Researcher: Which surface does this nanobody cover on its target, a bacterial DUF3768 domain-containing protein?

The target sequence is: MPETDTTTETSAEATLIAAQNDAFRKSITDGATPKTPSGQVVVTQAVQSMGDAFVLDALRTVAAFDTFTEDNDPWGDHCFGAPEVNGVKLFWKIDLYDLDYEFGSEAPADPDRTRRVLTIMLPQDY

The starting binder is: EVQLVESGGGVVQPGGSLRLSCAASGFTINRYSLPWYRQAAGIERELIASIDRGGTEGYADSVKGRFTISRDNSENTMYLQMNSLRAEDTGLYYCVKLAFRLLSPLLGRVTLHWGQGTLVTVSS

A model of the two together, with the target as the first chain:
């Protein structure tokens, strides 16, 4: 019975979402919302108060992030990371919304029906 | 309305120099970071030079010692002096403005405003 099996592997849907999250995240330094997947970038007030140069460095670091592990990405959807920028620890996350950014997406793997919000924050904002 | 217009691109031989301009309208540049990015064909945009509000300059390793960023607040224009140009410097060069819009007391939306770019071609 044991599929031990409860050691459940990443679902096909999570893998597709991860690819879309990666594509969105890698494009955030372009300044334009990618055509697909679409979304926006948000920072906390604490991150903004670190200054424009810090925010630009954070965007670059988040765009390049690629160190996902079972501990930090247990669902395999690449929705969170904790990089370091200039000696400062940050968190980033991606949330998946409907087209109006009002509720969670009802079809998260469909980029035409999903909007992403990437939030960059300090650990104290979490 | 924020606009950024890059100019000064062209065709130049390896080892040559170009000076790019980024003319800003809709805001004054003296209080903003205005980095330069470049994009080679088929590659993502690369941050190559930045100057912060206090005048501190930053450069990508690939351009250090060859490129100099500056700004002229009286002309509302930012410049990128490019010396010792190499074939790998070929690409479309953009300046960009970071914009911040408060969504709540604790959160703000970040937007990057890009110009149309100016093409630099380094060929022998």

Modeller: It covers a strand, target Q40 to T44, and neighbouring helical surfaces that include T29, D30 and the stretch from Q45 to L59. Numbering runs sequentially along each chain, without an antibody scheme. All structures and binding outcomes here are computational estimates, and none has been measured. Each variant is built from and compared with the reference, the best design so far.

Researcher: What does G108->D do in the binder's CDR3 loop?

Modeller: It scores about level with the start, which remains the reference. Aspartate keeps glycine's backbone hydrogen bond with target V43 and adds hydrogen bonds to target Q45 and Q48, while binder W114 gains one to the backbone of target T29. The cost of drawing a charged group partly out of water may cancel these gains.

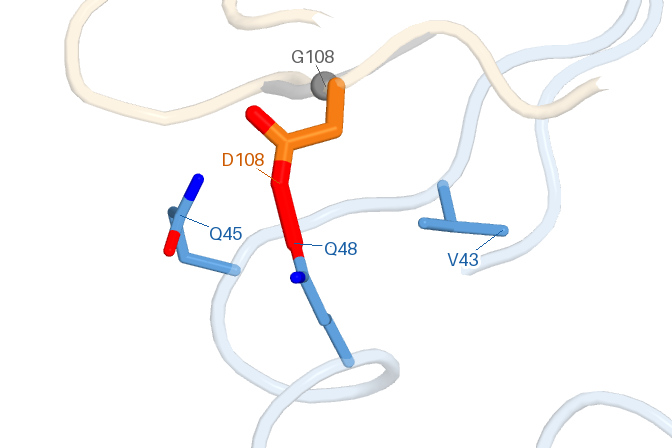
G108->D beside target V43, Q45 and Q48, with the old residue in gray, the new in orange and the target's residues in blue. In every panel, a dashed line is a polar contact in that particular model; a bond that most other predictions lack is treated as absent in the text.

Researcher: What about binder D52->G/F100->R, in CDR2 and CDR3?

Modeller: Predicted affinity is lower. In the reference, binder D52 only grazes target A53, while F100 rests against target V43 and Q48. The variant cannot be placed reliably, so its contacts are unknown. Losing aromatic packing is a plausible cause, but glycine could also loosen CDR2.

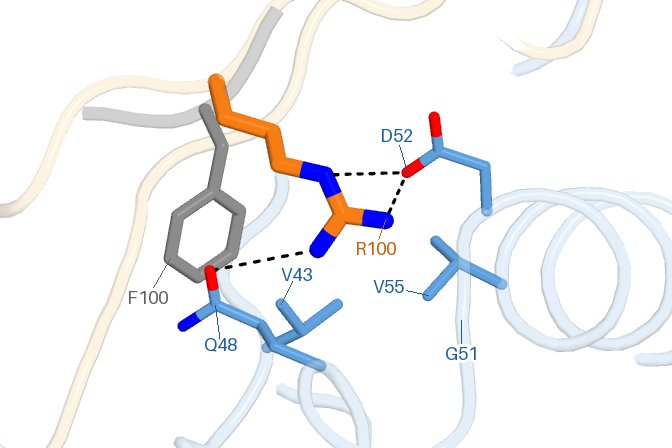
F100->R with target V43, Q48, G51, D52 and V55.

Researcher: How does L98->I/L112->N fare in CDR3?

Modeller: It scores far below the reference. Binder L98 lies against target D52 and V55, and L112 lightly touches target I28, T29 and L56. No dependable pose emerges after the replacements. Isoleucine branches closer to the backbone, and asparagine brings a polar group to a largely nonpolar patch, so either might spoil the fit.

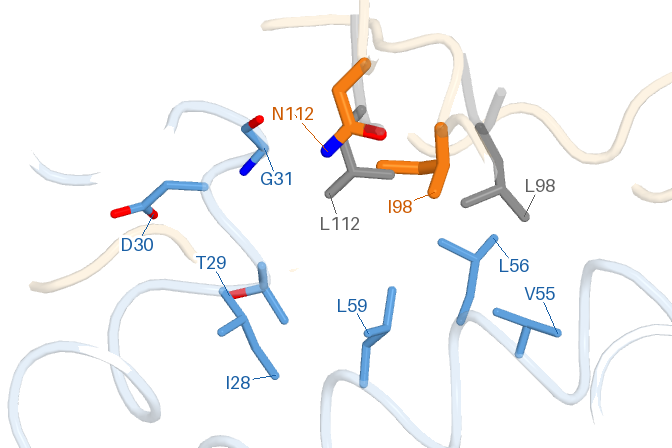
L98->I/L112->N overlaid on the reference pose, with target I28, T29, V55, L56 and L59.

Researcher: And G108->S?

Modeller: Predicted affinity is much higher, and this variant becomes the reference. Serine retains the backbone bond with target V43 and adds hydrogen bonds to target Q45 and Q48. Binder S33 also gains one to target D52. Aspartate reaches the same glutamines without benefit, which suggests that serine's advantage is doing so with a small, uncharged side chain.

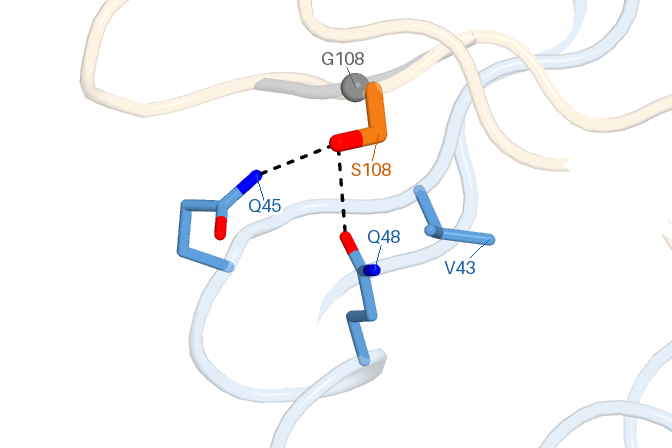
G108->S with target V43, Q45 and Q48.

Researcher: What happens with F100->R/V110->I in CDR3?

Modeller: The pair scores below the reference. Binder position 100 trades packing against target V43, Q48 and V55 for a salt bridge with target D52. At binder 110, isoleucine keeps the backbone bond with target V41, but of valine's packing partners, target V41, V43 and L59, only V43 remains. Binder L98 also loses its packing with target D52, and S108 its bond to target Q45. The salt bridge seems not to repay these losses, though neither replacement can be blamed alone.

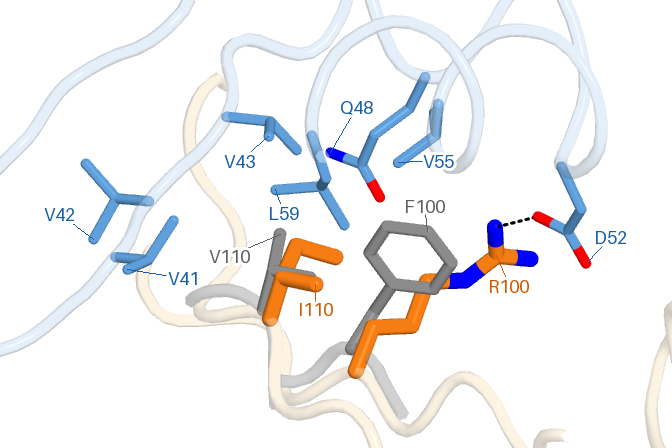
F100->R/V110->I with target V41, V43, Q48, D52, V55 and L59.

Researcher: What about L102->P in the same loop?

Modeller: Predicted affinity is essentially unchanged, so the reference stays. Leucine only brushes target Q45, and proline has no lasting contact with the target. Binder S108 loses its hydrogen bond to Q45, suggesting that this particular bond is dispensable.

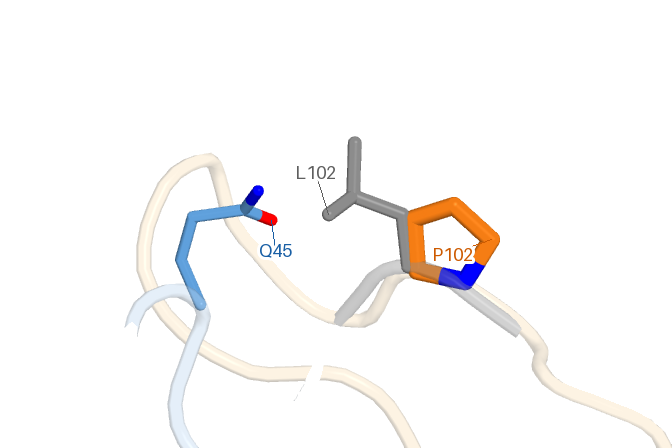
L102->P with target Q45.

Researcher: And L106->W, further along CDR3?

Modeller: It scores on a par with the reference and is not kept. Both residues form a backbone hydrogen bond with the backbone of target Q45. That bond needs no particular side chain, which probably explains why the larger ring is tolerated.

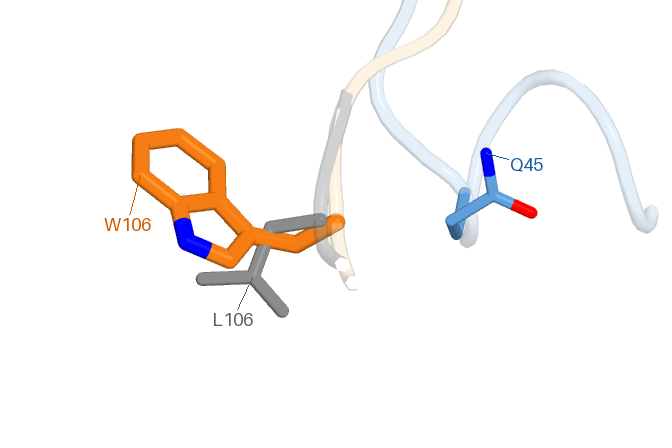
L106->W with target Q45.

Researcher: How does V110->W/L112->S compare?

Modeller: Its predicted affinity is far lower. In the reference, binder V110 bonds to the target strand and nestles against target V41, V43 and L59, with binder L112 also meeting L59. The variant has no trustworthy pose. Tryptophan may crowd this patch while serine removes nonpolar cover, but their effects cannot be separated.

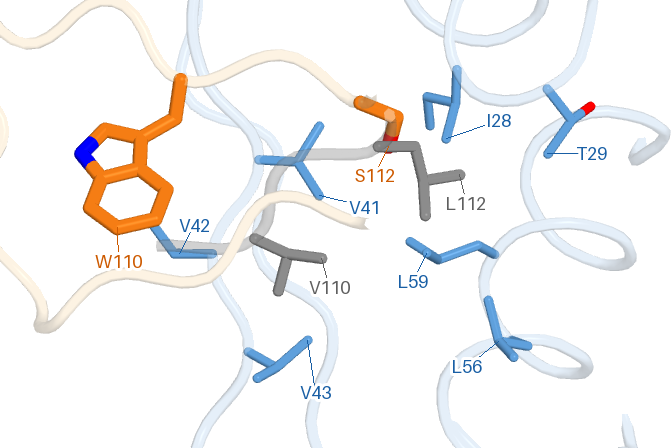
V110->W/L112->S overlaid on the reference pose, with target I28, T29, V41, V43, L56 and L59.

Researcher: What does V110->T do?

Modeller: It scores below the reference. Threonine preserves the backbone bond and packing with target V41 but loses the packing with target V43 and L59. Binder S33 loses its bond to target D52, and new contacts from binder L112 and W114 to target T29 do not make up the difference. Since threonine is shaped much like valine, the likely problem is its hydroxyl in a hydrophobic site.

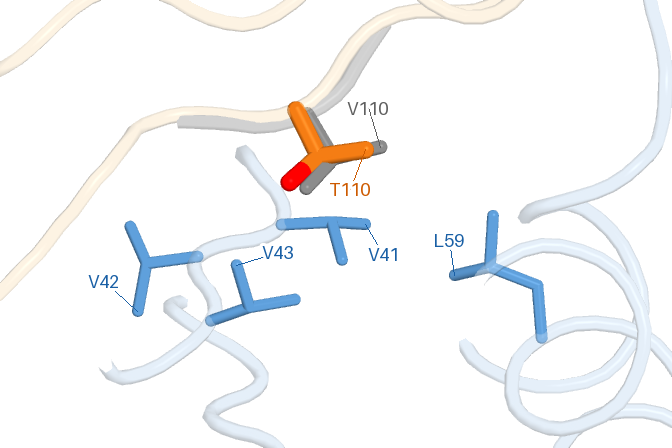
V110->T with target V41, V42, V43 and L59.

Researcher: And L98->K?

Modeller: This variant scores far below the reference, where L98 sits against target D52 and L56. Lysine might look like a partner for that aspartate, but there is no reliable pose to show such a pairing. The position may need leucine's nonpolar shape and resist burying a charge.

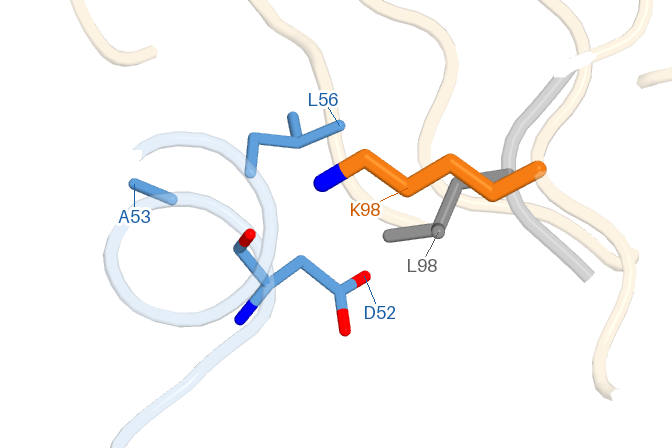
L98->K overlaid on the reference pose, with target D52, A53 and L56.

Researcher: What comes of S33->T in CDR1?

Modeller: Predicted affinity is higher, and T33 joins S108 in the reference. Like serine, threonine hydrogen-bonds to target D52 and presses against it, so the contacts do not explain the gain. Its extra methyl group might help hold the hydroxyl in place.

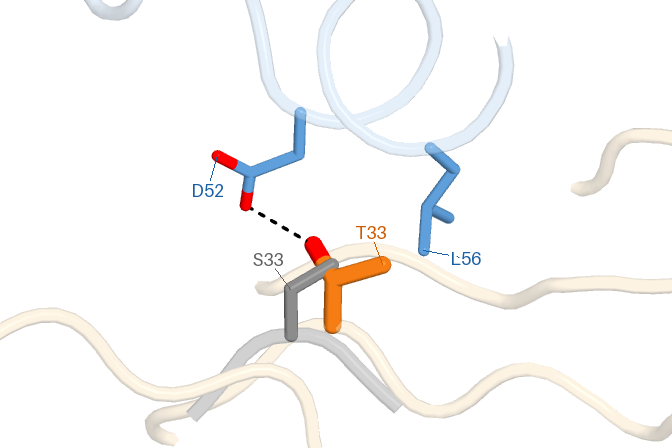
S33->T with target D52 and L56.

Researcher: How about L34->M/R109->K, in CDR1 and CDR3?

Modeller: The pair scores above the reference, and both replacements are carried forward. Neither leucine nor methionine at binder 34 makes steady contact with the target. Lysine at 109 keeps arginine's packing against target Q40 but loses the hydrogen bond to it. These contacts leave the improvement unexplained, and it could come from either replacement or both.

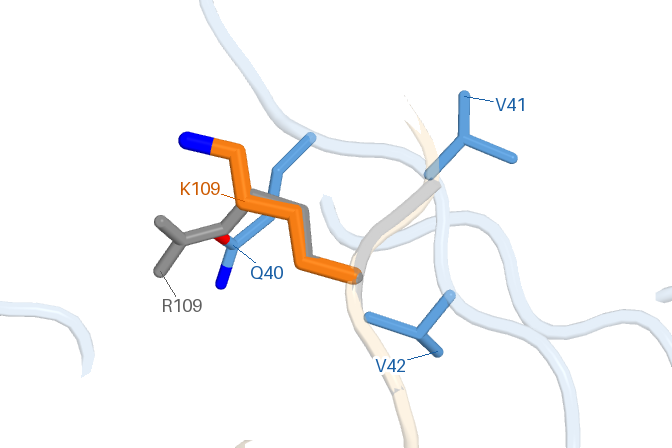
R109->K with target Q40, V41 and V42.

Researcher: What does S50->D do in CDR2?

Modeller: It gives a lower predicted affinity. Serine skims target L56, whereas aspartate skims target A53. Such faint contacts explain little, though a negative charge may be unwelcome near the helix bearing target D52 and D57.

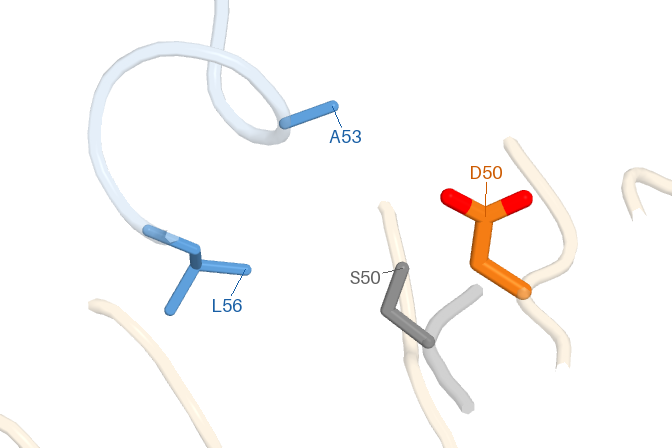
S50->D with target A53 and L56.

Researcher: How does L102->R fare in CDR3?

Modeller: Predicted affinity hardly moves, and the replacement is not kept. Arginine turns leucine's light touch on target Q45 into a hydrogen bond, and binder L47 gains packing against target L56. With leucine, proline and arginine all tolerated, this side chain probably contributes little to the interface.

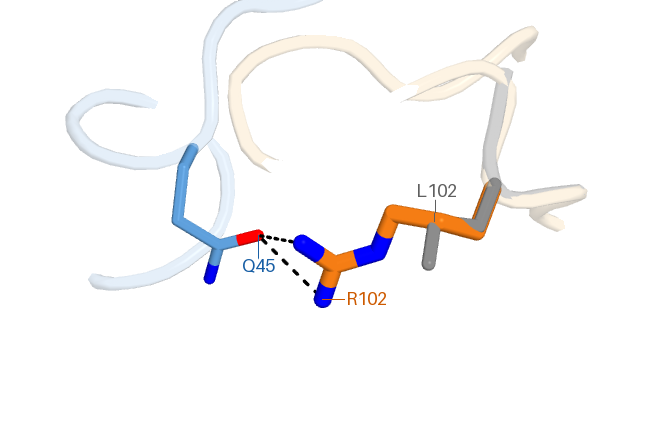
L102->R with target Q45.

Researcher: And S50->V?

Modeller: It scores about the same as the reference, which stands. Valine, like serine, makes only glancing contact with target L56. Its tolerance here fits the idea that aspartate's drawback is its charge.

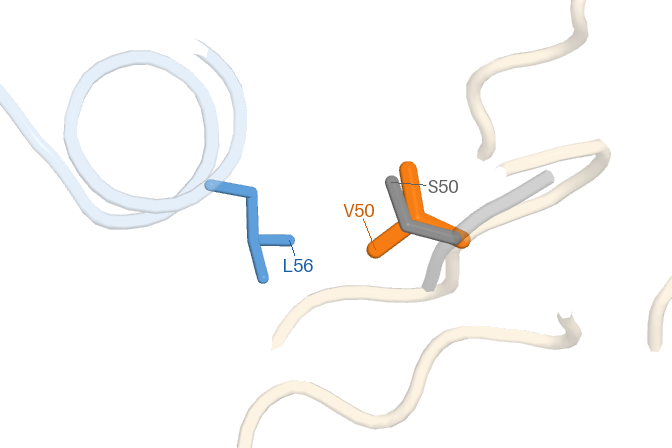
S50->V with target L56.

Researcher: Which design ranks highest overall?

Modeller: The one carrying S33->T/L34->M/G108->S/R109->K. It scores far above the start, and its interface is predicted with confidence.

Its sequence is: EVQLVESGGGVVQPGGSLRLSCAASGFTINRYTMPWYRQAAGIERELIASIDRGGTEGYADSVKGRFTISRDNSENTMYLQMNSLRAEDTGLYYCVKLAFRLLSPLLSKVTLHWGQGTLVTVSS

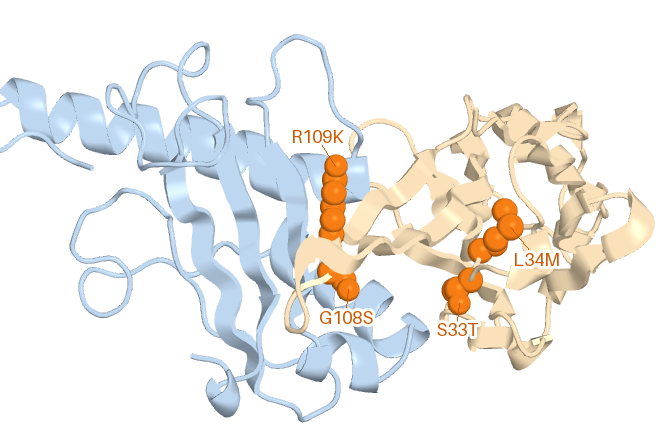
The whole final complex, with the target in pale blue, the binder in pale orange and the side chains that differ from the start as orange spheres.

Researcher: What does this target want from a binder?

Modeller: The predictions favor a CDR3 that runs along the target strand, with backbone bonds from binder 106, 108 and 110 to target Q45, V43 and V41. They favor small, neutral hydrogen-bonding side chains at two binder positions: serine at 108, reaching target Q48, and threonine at 33, reaching target D52. Around these, they prefer nonpolar packing, with valine at binder 110 against target V43 and leucine at 98 against target D52 and L56. Binder F100 and L112 also look worth keeping, as do M34 and K109, though that evidence comes only from paired replacements.

Binder 102 and 106 tolerate quite different side chains. The choices to avoid, on these predictions, are lysine at binder 98, aspartate at 50, a polar side chain at 110, and probably any trade of hydrophobic packing for extra bulk or a salt bridge.